The site studied here, on a predicted ester cyclase from Geodermatophilus, mixes aromatic and aliphatic side chains with polar and charged groups. A binder must cover the nonpolar surface closely without depriving the polar groups of partners.

Target sequence: MTDDTRTVVEAYLGALLHGAEFERFLASDVVWTTTETGQETRGRRAVRDLIVGLHTQVFDARPELVALVCGGGTAMVEAVFDATHTGDFAGVPASGAHVRIPYAVAYDVGDGVVTALRAYVPMAALRAGLAGAGRPADAVPAS

Starting binder: SSFYEMMNAMQKELSELMDEVYKIKNLSKEDKKEANKRFSEIVYKYIGGDEEELFYFIFQFYIF

The binder is a 64-residue, three-helix miniprotein. Each candidate carries two changes to it and is compared with the baseline, the best design so far. All structures and effects are computed, and none has experimental confirmation.

## Candidate 1: N36P and F55Y

The N36P/F55Y mutant is predicted to bind less avidly than the baseline. Proline in helix 2 only grazes target Q57, which asparagine packed against. In helix 3, the new tyrosine hydrogen-bonds to target H85 but loses phenylalanine's packing on target F59 and H85. The bond may not repay that loss, or proline may strain its helix.

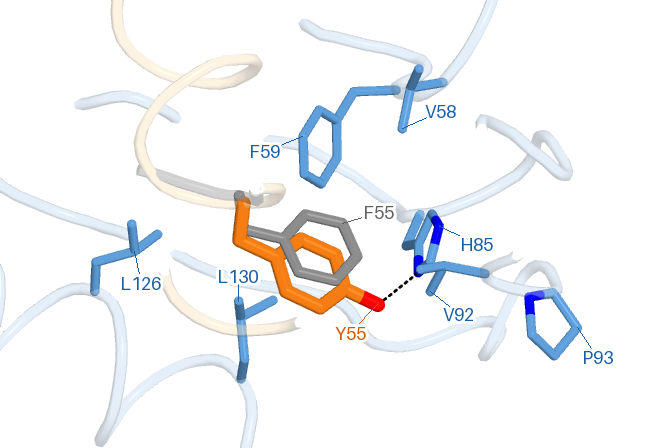
F55Y near target F59, H85, V92 and L130, with the old side chain gray, the new one orange and target residues blue. Each close-up shows one of several predicted models, with close polar atoms joined by dashes; the text counts only contacts that most of the models share.

## Candidate 2: F39V and Y44Q

With F39V and Y44Q included, the binder is expected to underperform the baseline. In helix 2, binder F39 spans target L50, G53, L54 and F89, whereas valine hardly reaches the latter two. Glutamine keeps the tyrosine's contact with target A90 and adds G91, so the lost ring at 39 is the likelier cost.

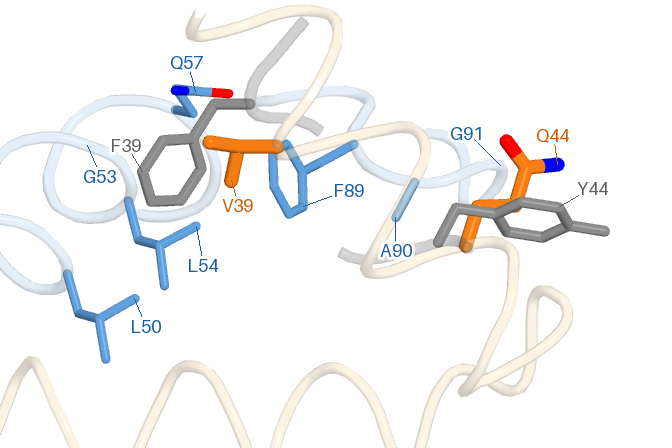
F39V and Y44Q beside target L50, L54, F89 and A90.

## Candidate 3: F39H and Y62L

If the binder receives F39H and Y62L, its predicted binding is far weaker. No reliable arrangement of the complex emerges. Histidine brings polarity to a largely nonpolar patch. Leucine, in helix 3, lacks both the ring that packs on target H55, F59 and F81 and the hydroxyl available to the nearby target backbone. Either change could be responsible.

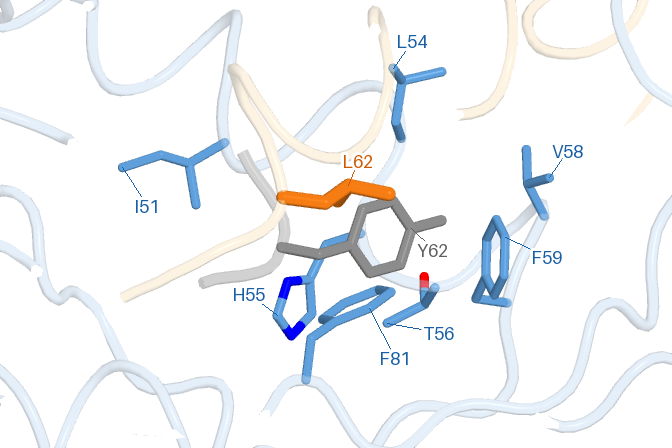
Y62L among target L54, H55, F59 and F81.

## Candidate 4: S40N and Q60F

The S40N/Q60F mutant is expected to bind much less avidly than the baseline. The model cannot place it with confidence. Binder S40 lies against target F89 and hydrogen-bonds to the backbone of A90, while binder Q60 packs on target W32 and bonds to T34. Both replacements are larger and may crowd these contacts, and phenylalanine cannot supply the hydrogen bond.

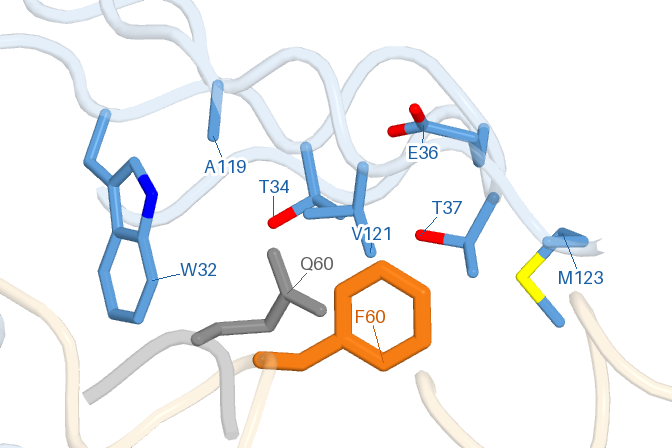
Q60F near target W32, T34 and V121.

## Candidate 5: Y56Q and F59E

Carrying Y56Q and F59E, the binder is predicted to fall far short of the baseline. Its placement is uncertain. In the baseline's helix 3, Y56 covers target V121, M123 and L126, and binder F59 sits among target F81, I101, Y103 and V121. Two rings are lost together, and burying glutamate among such neighbours is probably especially costly.

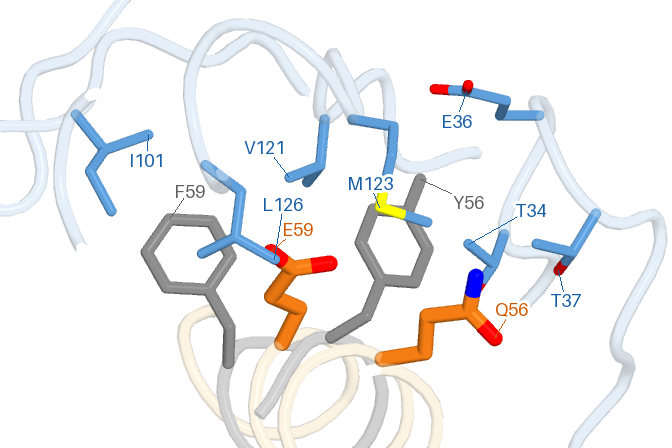
F59E and Y56Q, laid onto the baseline's pose, near target I101, V121, M123 and L126.

## Candidate 6: Q60A and I63N

If Q60A and I63N are made, the modelled binding weakens. Alanine loses the hydrogen bond to target T34, although its backbone bonds to target W32. Asparagine gives up isoleucine's packing on target Y103 and V105 and bonds to target Y12 and Y107. These new polar contacts apparently fail to compensate.

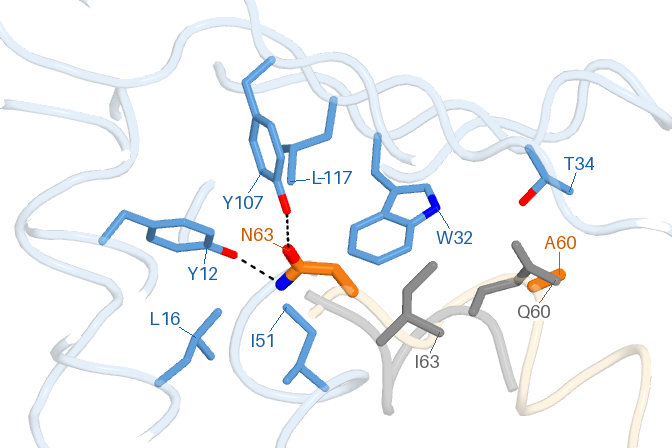
I63N and Q60A near target Y12, W32, T34 and Y107.

## Candidate 7: Q11K and E52D

The Q11K/E52D mutant is predicted to bind more avidly than the baseline. In helix 1, glutamine packed on target A46 and L50. Lysine keeps the L50 contact and hydrogen-bonds to target Q39, T41 and the backbone of E40. In helix 3, aspartate preserves glutamate's salt bridge to target R127. The lysine's reach to polar partners plausibly explains the gain, though it is not tested alone. Both changes enter the baseline.

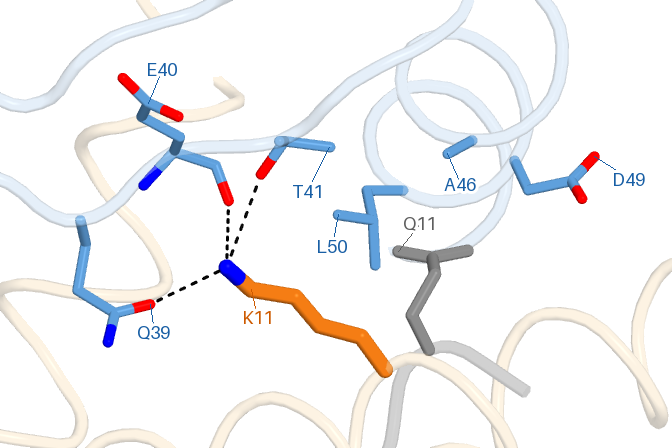
Q11K near target Q39, E40, T41 and L50.

## Candidate 8: V43T and F57R

With V43T and F57R present, the binder is expected to trail the baseline badly. No dependable complex is predicted. Binder V43, in helix 2, rests on target F89 and A90, and binder F57, in helix 3, on target L50 and L54. A hydroxyl and a positive charge probably suit these nonpolar surfaces poorly.

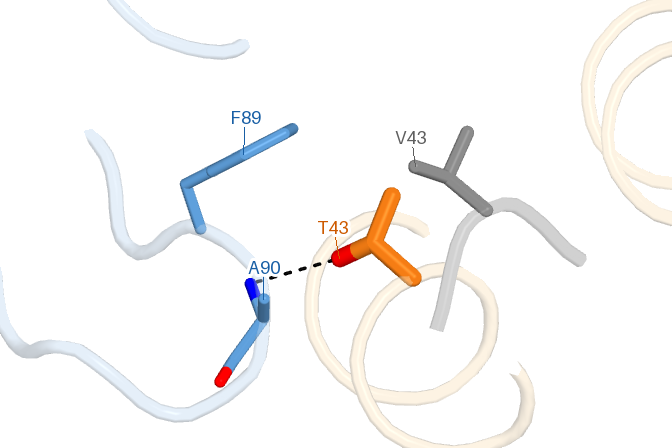
V43T beside target F89 and A90.

## Candidate 9: Y22H and Q60F

If the binder takes Y22H and Q60F, it is predicted to bind far less strongly. Its position on the target is unresolved. The shorter histidine may miss target R48, which the helix 1 tyrosine packs on and hydrogen-bonds to. Q60F again removes the bond to target T34, and its presence in two large losses casts suspicion on it without isolating it.

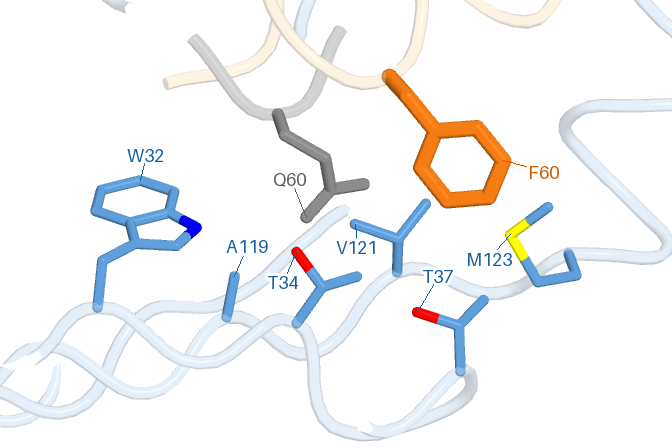
Q60F near target W32, T34, A119 and V121.

## Candidate 10: Y44N and I58F

The Y44N/I58F mutant has a much lower predicted affinity than the baseline. The model settles on no convincing fit. Asparagine offers less surface than tyrosine to target A90 and G91. Binder I58, in helix 3, nestles among target V58, F59 and F89, where a rigid ring may be too bulky.

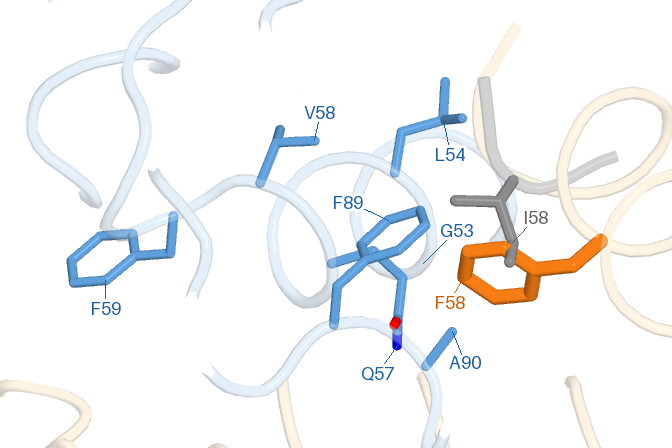
I58F among target V58, F59 and F89.

## Candidate 11: V43L and Y56V

With V43L and Y56V in place, the binder is predicted to underperform the baseline severely. Its binding geometry is uncertain. Leucine may overfill the space beside target F89 and A90. Valine at 56 cannot make tyrosine's hydrogen bonds to target E36 and the V121 backbone, and offers less surface. Staying hydrophobic at both positions appears insufficient.

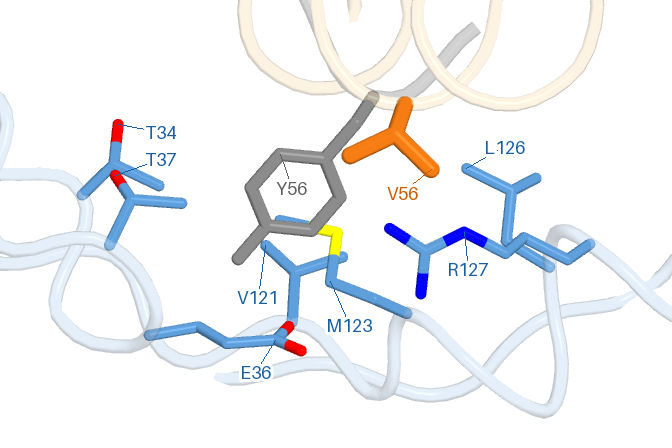
Y56V near target E36, V121, M123 and L126.

## Candidate 12: L14I and V43E

If L14I and V43E are introduced, the expected binding is far weaker. No trustworthy placement results. Isoleucine shifts the branching of a helix 1 side chain that touches target L50, while glutamate brings charge to target F89 and A90. Every replacement of binder V43 so far accompanies a large loss, suggesting a requirement for both size and nonpolarity.

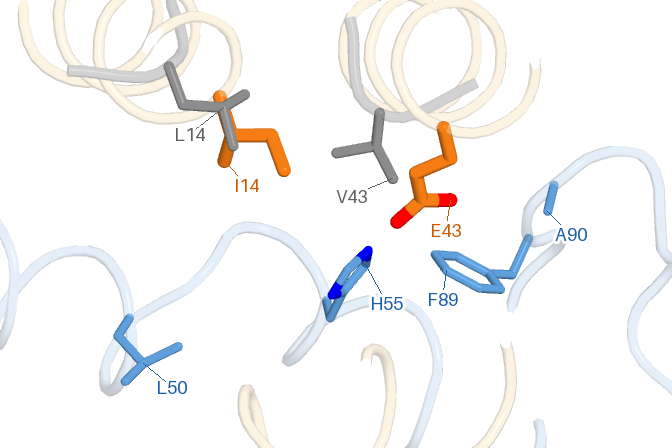
V43E and L14I near target L50, F89 and A90.

## Candidate 13: S15A and Y62F

The S15A/Y62F mutant is predicted to bind far less avidly than the baseline. Each change removes a hydroxyl. Alanine in helix 1 loses serine's hydrogen bond to target D49. Phenylalanine keeps all the tyrosine's packing partners but none of its bonds to the backbone of target L54 and T56 through F59. Together with Y62L, this suggests that the tyrosine hydroxyl matters, although S15A may share the cost.

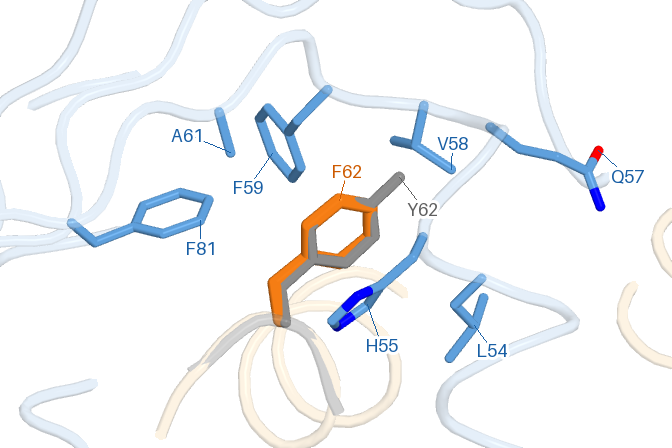
Y62F among target L54, H55, Q57, V58 and F59.

## Candidate 14: F3L and I63Y

Bearing F3L and I63Y, the binder is expected to lag far behind the baseline. Position 3 loses only a glancing contact with target Q39. Tyrosine at 63 abandons target W32, Y103 and V105 for L17, H55, A61 and P63, and the neighbouring binder F64 also changes partners. The larger ring probably disrupts the fit of the binder's C-terminus.

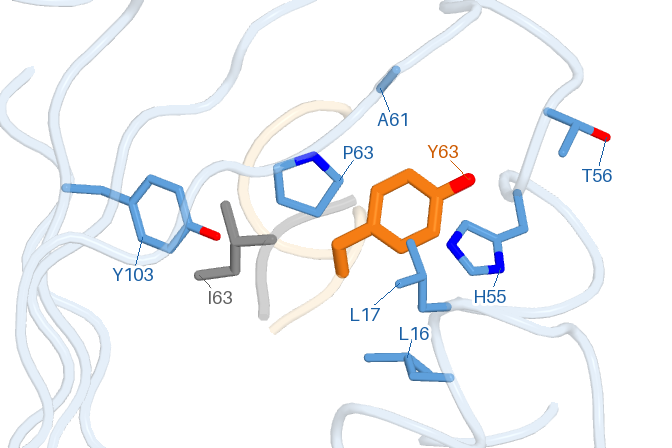
I63Y near target L17, H55, P63 and Y103.

## Candidate 15: Y4H and Y22R

If Y4H and Y22R are made, the binder is predicted to bind more strongly. Histidine in helix 1 keeps tyrosine's bond to the target T37 backbone, adds one to Q39 and packs on G38. Arginine trades the bond to target R48 for a salt bridge with D49, despite the nearby positive charges of R45 and R48. Either new polar pairing could explain the gain, and both changes join the baseline.

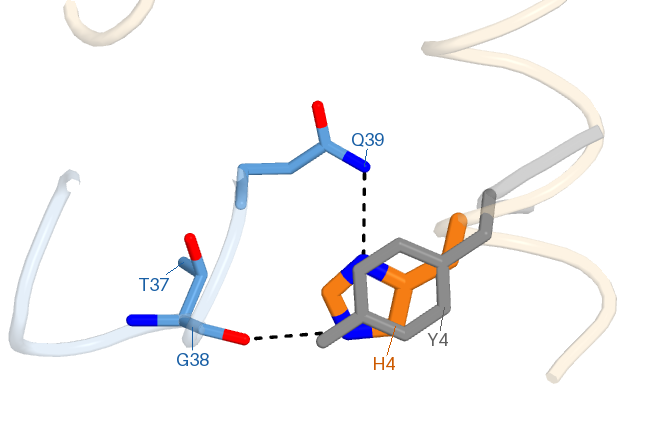
Y4H beside target T37, G38 and Q39.

## Candidate 16: D19E and L54T

The D19E/L54T mutant is expected to bind less avidly than the baseline. Aspartate in helix 1 forms a salt bridge with target R45, whereas the longer glutamate finds no lasting partner. Threonine in helix 3 keeps leucine's contacts with target F89 and V92 but loses A90. Both lost contacts may contribute.

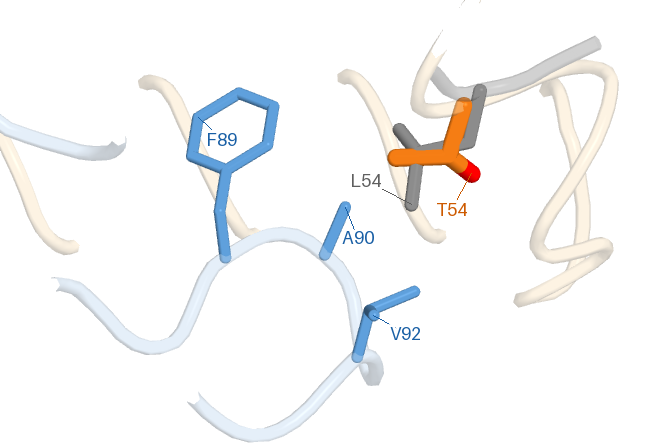
L54T beside target F89, A90 and V92.

## Candidate 17: D52E and Y56D

With D52E and Y56D included, the binder is predicted to underperform the baseline. Position 52 loses its salt bridge to target R127, which pairs with the new aspartate at 56. The tyrosine's packing on target T34, V121, M123 and L126 disappears, probably at a cost. Still, the complex retains a defined arrangement, so losing this ring need not abolish the fit.

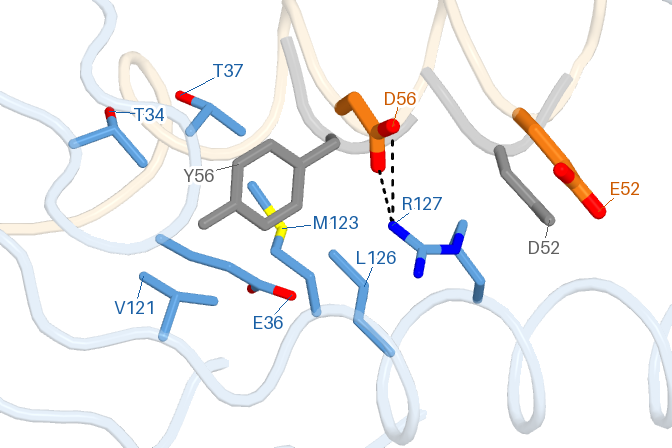
Y56D and D52E near target V121, M123, L126 and R127.

## Candidate 18: F61I and F64Q

If the binder receives F61I and F64Q, its predicted binding strengthens. Isoleucine in helix 3 keeps the contacts with target L50, I51 and L54 but releases W32. The terminal glutamine packs on target W32 and I51, leaving phenylalanine's partners L13, P63, L65 and A79, while its backbone still bonds to target Y107. Smaller side chains may ease crowding, but the contacts do not clearly explain the gain. Both changes are retained.

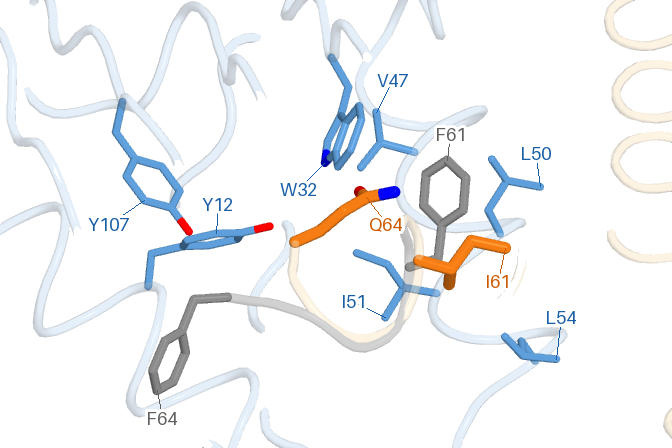
F64Q and F61I near target W32, L50, I51 and Y107.

## What the target asks of a binder

The best design combines Y4H, Q11K, Y22R, E52D, F61I and F64Q. It is predicted to bind far better than the start, with a confidently modelled interface.

Final binder: SSFHEMMNAMKKELSELMDEVRKIKNLSKEDKKEANKRFSEIVYKYIGGDEDELFYFIFQIYIQ

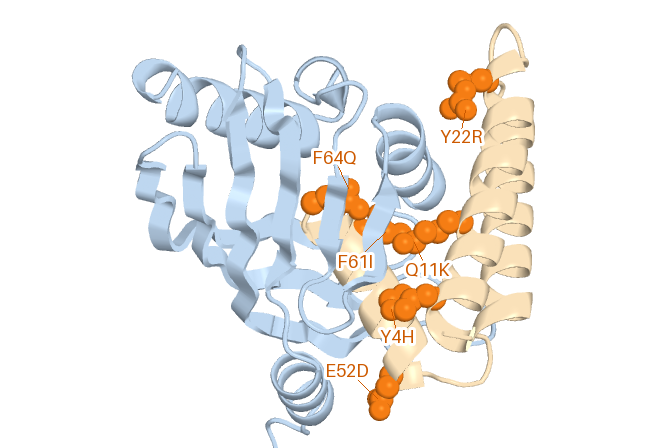
The final complex, with the target pale blue, the binder pale orange and side chains that differ from the start as orange spheres.

Because changes come in pairs, each position's preference remains an inference. The predictions favor a closely fitted nonpolar core on the binder: phenylalanine at 39, 55 and 59, tyrosine at 56, valine at 43, leucine at 54, and isoleucine at 58 and 63. Within it, they favor a tyrosine at 62 that can bond to the target backbone and a glutamine at 60 for target T34. Smaller isoleucine and glutamine together suit positions 61 and 64.

At the rim, the predictions favor polar side chains of suitable reach: binder H4 and K11 toward target T37 through T41, binder S15 and R22 toward target D49, and aspartates at 19 and 52 toward target R45 and R127. They disfavor new charge or polarity against the nonpolar patches, rings at 58, 60 or 63, and the loss of the hydroxyl at 62.